The starting design is a 67-residue minibinder that lays a short strand along a strand of its target and settles two helices onto the surface alongside. The target is the putative regulatory protein B5G37_04640 from Bacillota, or possibly one domain of it. Every structure and binding effect described here is predicted by computation, not measured.

Target sequence: MQLINIGFGNVVSARRVIAVVSPESAPIKRLGQEARDRGMLIDASFGRKTKSVLIMDSGHVVWSSLTPDVLEQRFTTQTQEDGQMGEEE

Starting binder: SEEDEEDAAIISNAGGYSPAHMVRIMARILLRMKRRGLPISPEYLKIFKKDATPEEVEAVEKALAAV

This is the structural model for those sequences.
Amino acid sequence: MQLINIGFGNVVSARRVIAVVSPESAPIKRLGQEARDRGMLIDASFGRKTKSVLIMDSGHVVWSSLTPDVLEQRFTTQTQEDGQMGEEE
Amino acid sequence: SEEDEEDAAIISNAGGYSPAHMVRIMARILLRMKRRGLPISPEYLKIFKKDATPEEVEAVEKALAAV
Repeated sequence: MQLINIGFGNVVSARRVIAVVSPESAPIKRLGQEARDRGMLIDASFGRKTKSVLIMDSGHVVWSSLTPDVLEQRFTTQTQEDGQMGEEE
Repeated sequence: SEEDEEDAAIISNAGGYSPAHMVRIMARILLRMKRRGLPISPEYLKIFKKDATPEEVEAVEKALAAV
């Protein structure tokens, strides 16, 4: 099982992530609101600005303060190598 | 295989946020869910259809039916 740090020590399973996208577009904001209405929103940004939205295969939507570029690189490194946990602050 | 490689790749929008691009990203999310055997949420479809052209809706619905 490969775990990816998505900020503040929170982790998700790499294989359970469908997409990592920016929160700036209306469709993605609507996905987040829909998930919140169903109790399926996980806010892992901890009061910082949300910079990424992770779409999970469970139907959950996760907010992270890490950018999509940073998260994408972590997924690439973890799925190909047994890399260390990220050190992003 | 190409199908396995595509299914393993992370869908990302690091390069752009135009409305047309986001419709394509939403379509990729829907198709990946179907390929993984996950239920297609009516709400995700509704959100996709709000910004998609009729041609894009038809293409995606046809692709979902073929998976």

On the binder's strand, Ile10 and Ile11 lie against the target's Ala19, Val20 and Phe75, with a backbone hydrogen bond from Ile11 to Val20. The first helix sets Met26 against target Pro27 and Leu31, and Ile29 against target Ala19 and Ile55, while its Arg32 and Arg36 reach the target's backbone. The second helix rests Tyr44 and Ile47 on target Leu31 and its surroundings, and its Asp51 forms a salt bridge with target Arg30. All mutations are in the binder, and each design is made from, and compared with, the best so far: the working design.

What does I11A+S12A+P19R+E43D do to this arrangement? It gives a large predicted loss, and the binder has no reliable placement on the target. Alanines would trim Ile11's contact with target Ala19 and remove the hydroxyl of Ser12, which hydrogen-bonds to target Glu72. Aspartate shortens Glu43's reach toward target Glu34, while Pro19 has no consistent partner. The thinned strand is a plausible cause, but the four mutations cannot be separated.

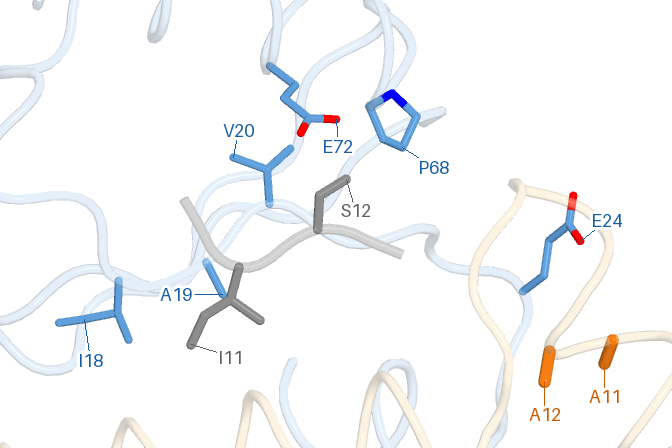
I11A and S12A, laid onto the earlier pose near target Ala19, Val20 and Glu72, with old side chains gray, new ones orange and target residues blue. The close-ups each come from a single predicted structure, whose polar contacts are dashed; some don't hold up in repeat predictions, and the text doesn't count them.

How about two loop mutations, N13F+L38R? They are predicted to impair binding severely, again leaving the pose uncertain. Asn13 only grazes target Val20 and Val21, and Leu38 leans on target Asp57. An arginine might in principle pair with that aspartate, but without a trustworthy structure there is no telling what either larger side chain does.

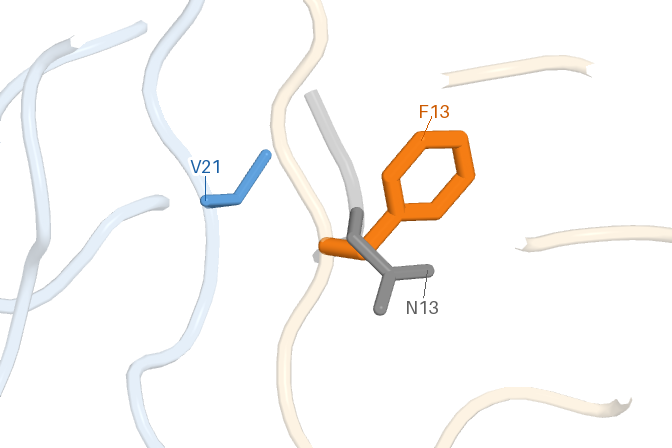
N13F beside target Val21.

What is the effect of H21M, in the first helix? It is a predicted loss. Neither histidine nor methionine holds a steady contact with the target, yet the binder's Met26 loses touch with target Leu31. The effect may be indirect, through the way the helix sits; the contacts at position 21 do not explain it.

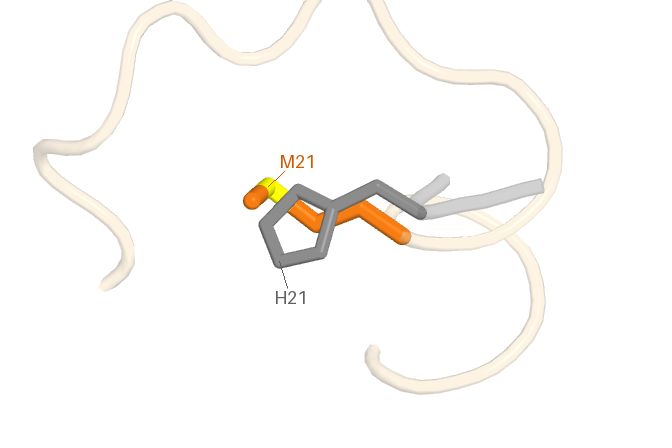
H21M, with no target residue close enough to draw.

What happens when both arginines are replaced, in R32P+R36L? The predicted loss is large, and no dependable pose emerges. Arg32 hydrogen-bonds to the backbone of target Ile18, Arg36 to that of target Arg15, and both rest against Ile18. Neither new side chain can donate such a bond, and proline also tends to break a helix.

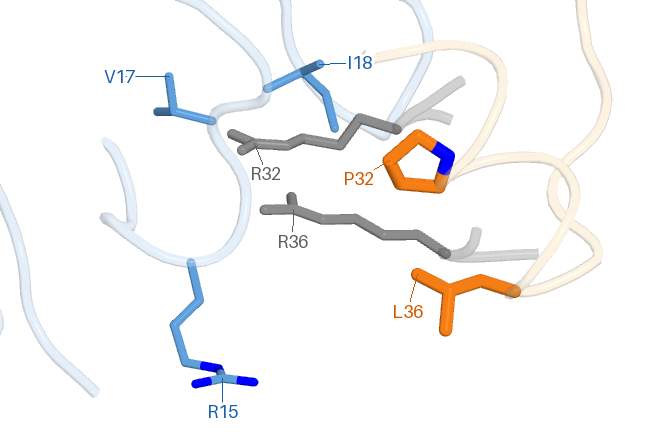
R32P and R36L, laid onto the earlier pose near target Arg15, Val17 and Ile18.

And M26A+R36K? This pair is also predicted to impair binding heavily, with the binder's position unresolved. Alanine is probably too short to cover target Pro27 and Leu31 as Met26 does. Lysine keeps the charge of Arg36 but has less reach and fewer hydrogen-bond donors. Either could be responsible.

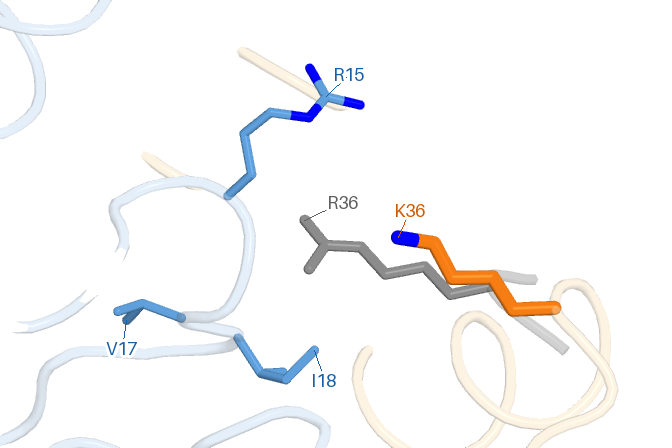
R36K, laid onto the earlier pose near target Arg15, Val17 and Ile18.

How does M22Y+I25L+R36E+Y44W fare? It brings a large predicted loss and no credible pose. Bigger rings replace Met22, which touches target Ser25 and Ile28, and Tyr44, which touches target Leu31 and Ile55. Ile25 merely brushes target Val21. Glutamate reverses the charge at position 36 and cannot donate arginine's hydrogen bond. Crowding and the lost arginine are both reasonable suspects.

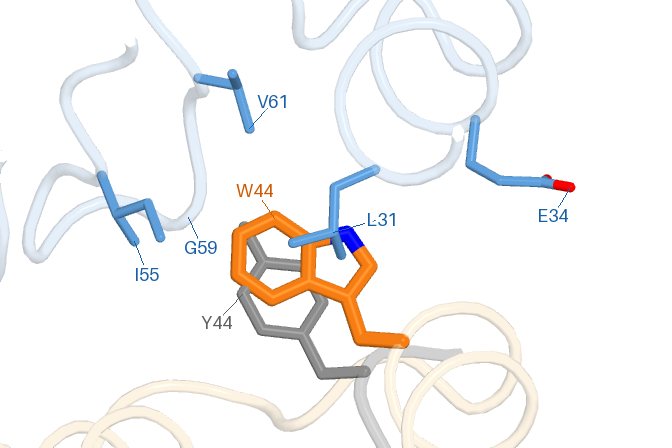
Y44W among target Leu31, Glu34, Ile55, Gly59 and Val61.

What does R32F do on its own? Predicted binding falls sharply, and the binder cannot be placed with confidence. Here the cause is a single position. Phenylalanine might seem a natural partner for target Ile18, but Arg32 offers both a flexible, greasy stem for that side chain and a polar tip for its backbone. A rigid ring apparently cannot substitute.

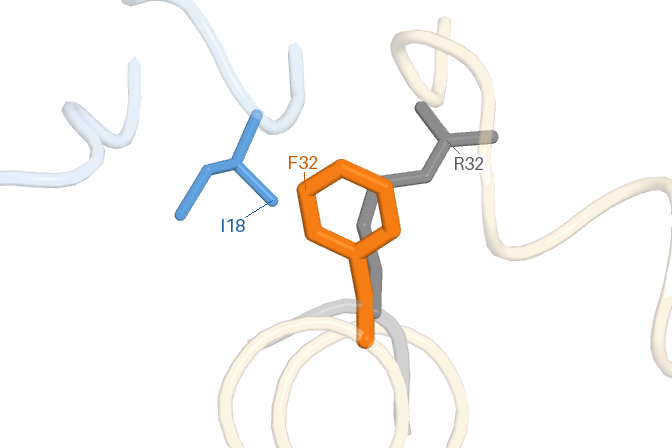
R32F next to target Ile18.

What about A9P, just ahead of the binder's strand? It is a predicted gain and becomes the working design. Ala9 has no regular contact with the target, whereas Pro9 nestles against target Val17 and Phe75. Proline's nonpolar ring suits that hydrophobic patch, and its restricted backbone may also steady the entry into the strand.

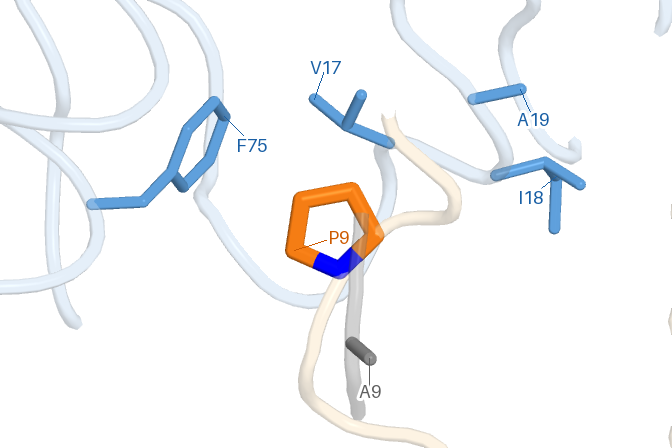
A9P near target Val17, Ile18, Ala19 and Phe75, with the old binder laid onto the new pose.

Where do two glutamines, M22Q+Y44Q, take the design? They are predicted to improve binding, and both are carried forward. Position 22 stays with target Ser25 and trades Ile28 for Pro27, while position 44 moves from target Leu31 to Glu34. Elsewhere, the binder's Met33 gains target Ile18 as Ile29 loses it, Arg36 gains target Asp57, and Leu38 gains target Gly59. Polar side chains may suit these partly polar edges and let the helices resettle, though neither mutation can be credited alone.

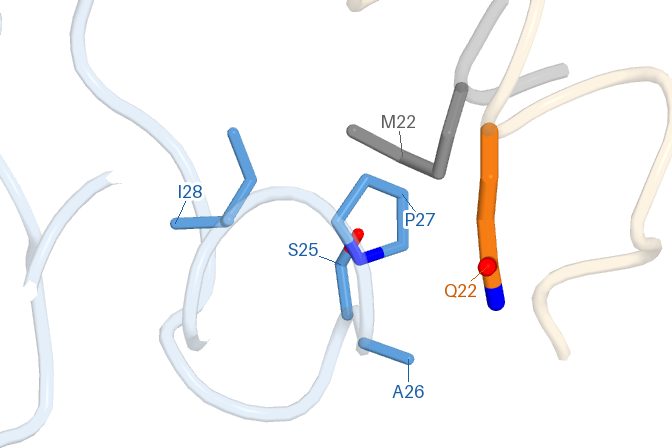
M22Q beside target Ser25, Ala26, Pro27 and Ile28.

What comes of I25W+L38H? The result is a large predicted loss. Trp25 finds no stable partner, where isoleucine at least skimmed target Val21. His38 hydrogen-bonds to the backbone of target Ser58 and keeps leucine's contacts with Ser58 and Gly59, but gives up Asp57. The contacts hardly explain so large a drop; the bulky tryptophan may disturb the binder itself.

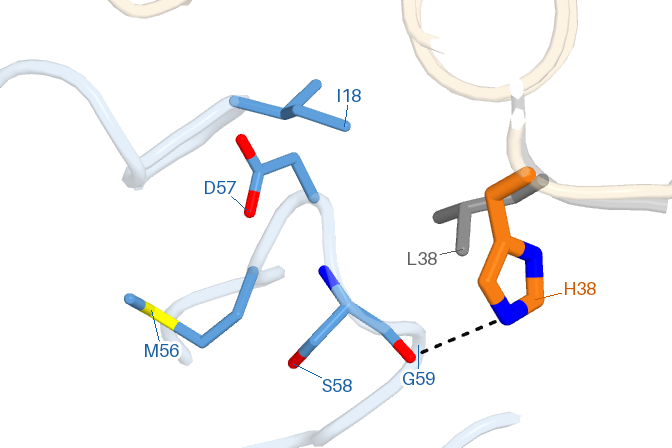
L38H near target Ile18, Asp57, Ser58 and Gly59.

How does an aromatic ring on the strand, I11Y, compare? Predicted binding is essentially unchanged, so the working design stays as it is. Ile11 now lies against target Val20 and Glu72, and tyrosine keeps both while extending to target Phe75. The site evidently has room for the ring, but an added contact need not be an advantage.

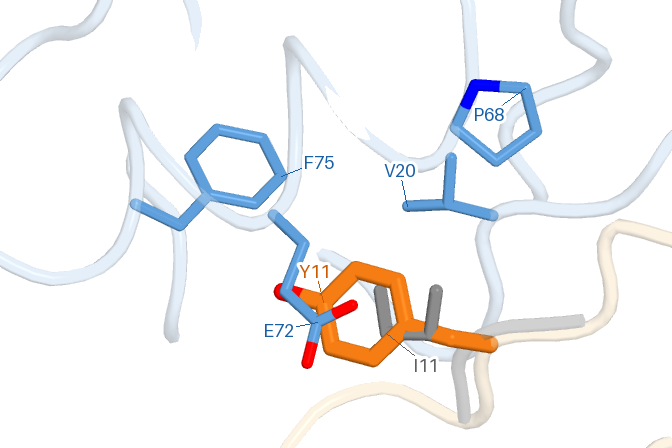
I11Y among target Val20, Pro68, Glu72 and Phe75.

What about aromatic rings on the helices, M26F+I47Y? These are predicted to impair binding. Phe26 adds target Pro27 and Ile28 to methionine's contact with Leu31. Tyr47 hydrogen-bonds to target Arg30 but lets go of Leu31 and Glu34, both of which isoleucine touches. The binder's Ser41 and Gln44 gain contacts, while Met33 leaves target Ile18, Lys50 leaves target Arg30, and Arg36 loses its bond to target Arg15. The rings may shift the helices at the expense of those anchors.

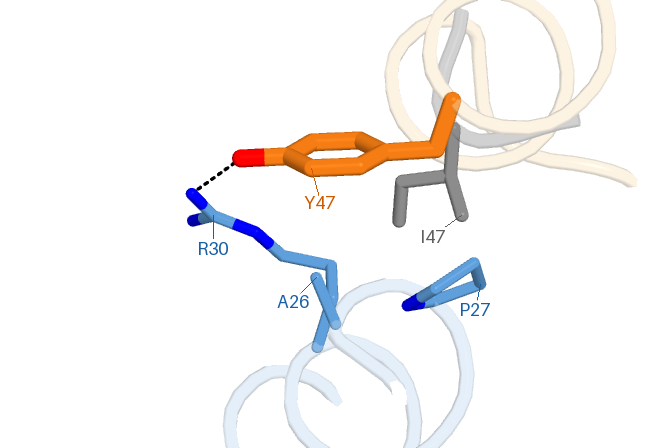
I47Y near target Ala26, Pro27 and Arg30, with the old binder laid onto the new pose.

How does the target respond to two acids, I11E+N13D? The predicted loss is large. Glu11 keeps neither of isoleucine's contacts with target Val20 and Glu72. Asn13 hydrogen-bonds to target Asp69 in the working design, but Asp13 only grazes target Ser22. The strand seems to slip: Ile10 loses its backbone bond to target Ile18 and moves toward Val20, Pro68 and Glu72, while Pro9 leaves target Val17. Repulsion from the target's Asp69 and Glu72 is a likely explanation.

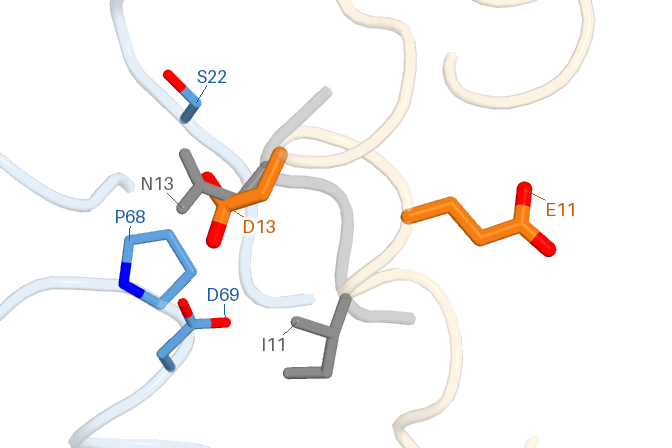
I11E and N13D near target Ser22, Pro68 and Asp69, with the old binder laid onto the new pose.

What does P9E+I11A do in the same region? It is predicted to impair binding greatly, and no convincing pose remains. A charge replaces the proline that meets target Val17 and Phe75, and a methyl group replaces the isoleucine that meets target Val20 and Glu72. Together they probably leave the hydrophobic patch poorly covered.

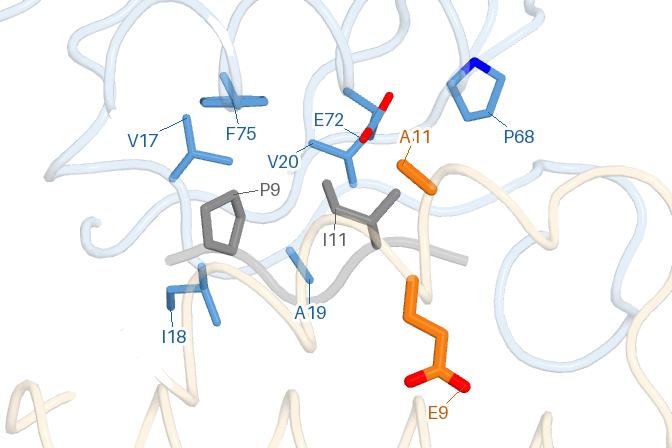
P9E and I11A near target Val17, Val20, Glu72 and Phe75.

How does the scattered set E5N+I11Y+L38V+S41T turn out? It yields a predicted gain and becomes the new working design. Position 5 has no lasting target contact before or after, and Tyr11 again reaches target Phe75. Val38 retains only target Asp57 of leucine's partners. Thr41 hydrogen-bonds to target Glu34, which serine scarcely reached, and touches target Arg38. The binder's Gln44 also picks up target Leu31, while Arg36 loses a contact with target Asp57. Since I11Y alone was neutral, the other mutations presumably contribute, with Thr41 an appealing but unproven candidate.

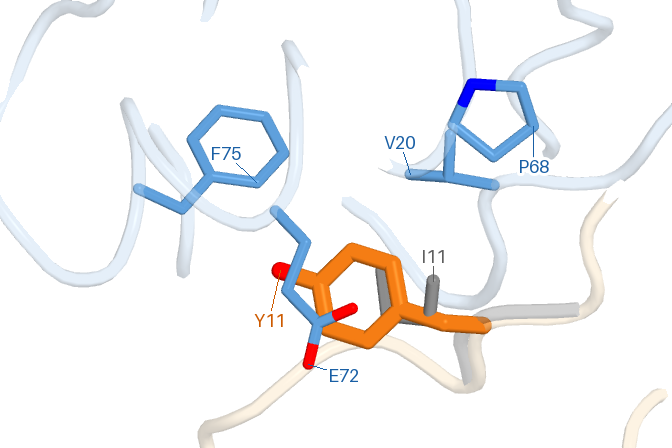
I11Y beside target Val20, Pro68, Glu72 and Phe75.

What follows from V23A+K46E, one mutation in each helix? Binding is predicted to weaken. Neither position consistently touches the target, before or after. However, the salt bridge from the binder's Asp51 to target Arg30 disappears, and the binder's Glu43 comes close to the like-charged target Glu34, suggesting that the second helix shifts.

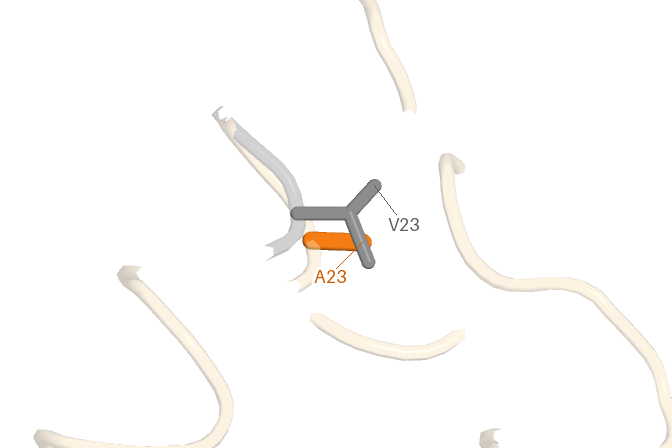
V23A, with no target residue near enough to show.

And with a different companion, G15A+V23A? This too is a predicted loss. Ala15 rests on target Glu24, which glycine hardly touched, and the binder's Gln22 picks up target Pro27. Ala23 still has no steady partner, and the bridge from Asp51 to target Arg30 is again missing. The added contacts do not make up for whatever is disturbed.

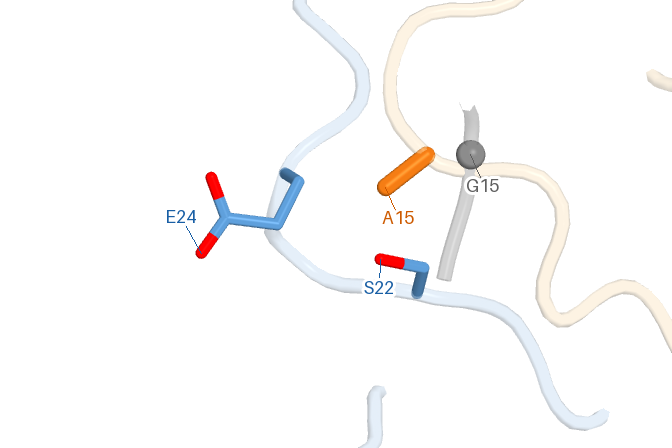
G15A beside target Ser22 and Glu24.

What does V23A do by itself? It is predicted to impair binding, so it could account for the losses in both pairs. The contacts offer no explanation, as neither valine nor alanine engages the target steadily. Val23 may instead support the binder's own fold.

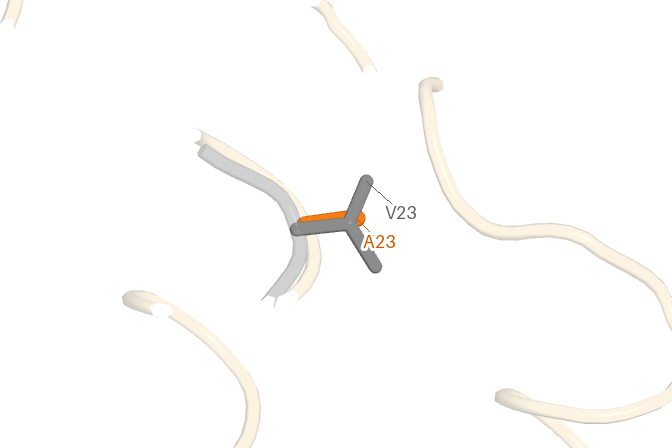
V23A, with no target residue within drawing range.

The best design overall therefore carries E5N+A9P+I11Y+M22Q+L38V+S41T+Y44Q. It shows a large predicted gain over the start, and its interface is modelled with confidence.

Final binder: SEEDNEDAPIYSNAGGYSPAHQVRIMARILLRMKRRGVPITPEQLKIFKKDATPEEVEAVEKALAAV

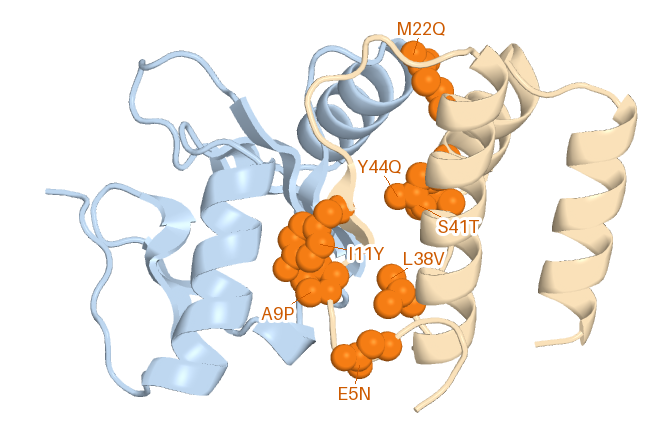
The final complex, with the target pale blue, the binder pale orange and side chains that differ from the start as orange spheres.

Against this target, the predictions favor a binder strand whose backbone pairs with target Ile18, Val20 and Ser22, here through Ile10 and Ser12. Around it they favor proline at position 9 for target Val17 and Phe75, a substantial uncharged side chain such as isoleucine or tyrosine at 11, and asparagine at 13 for target Asp69. Designs that put acids or a trimmed position 11 here fare poorly.

On the helices, the favored designs keep flexible or branched nonpolar residues, Met26, Ile29 and Ile47, over target Ala19, Pro27, Leu31 and Ile55. They keep Arg32 against target Ile18, and Arg36 reaching the target's Arg15 backbone and Asp57, although position 36 was never changed alone. At the edges they use polar groups: Gln22, Thr41 and Gln44 near target Glu34 in the latter two cases, and Asp51 opposite target Arg30. The predictions argue against adding bulky aromatic rings to the helices, and against treating His21 and Val23 as free to change merely because they lack steady target contacts.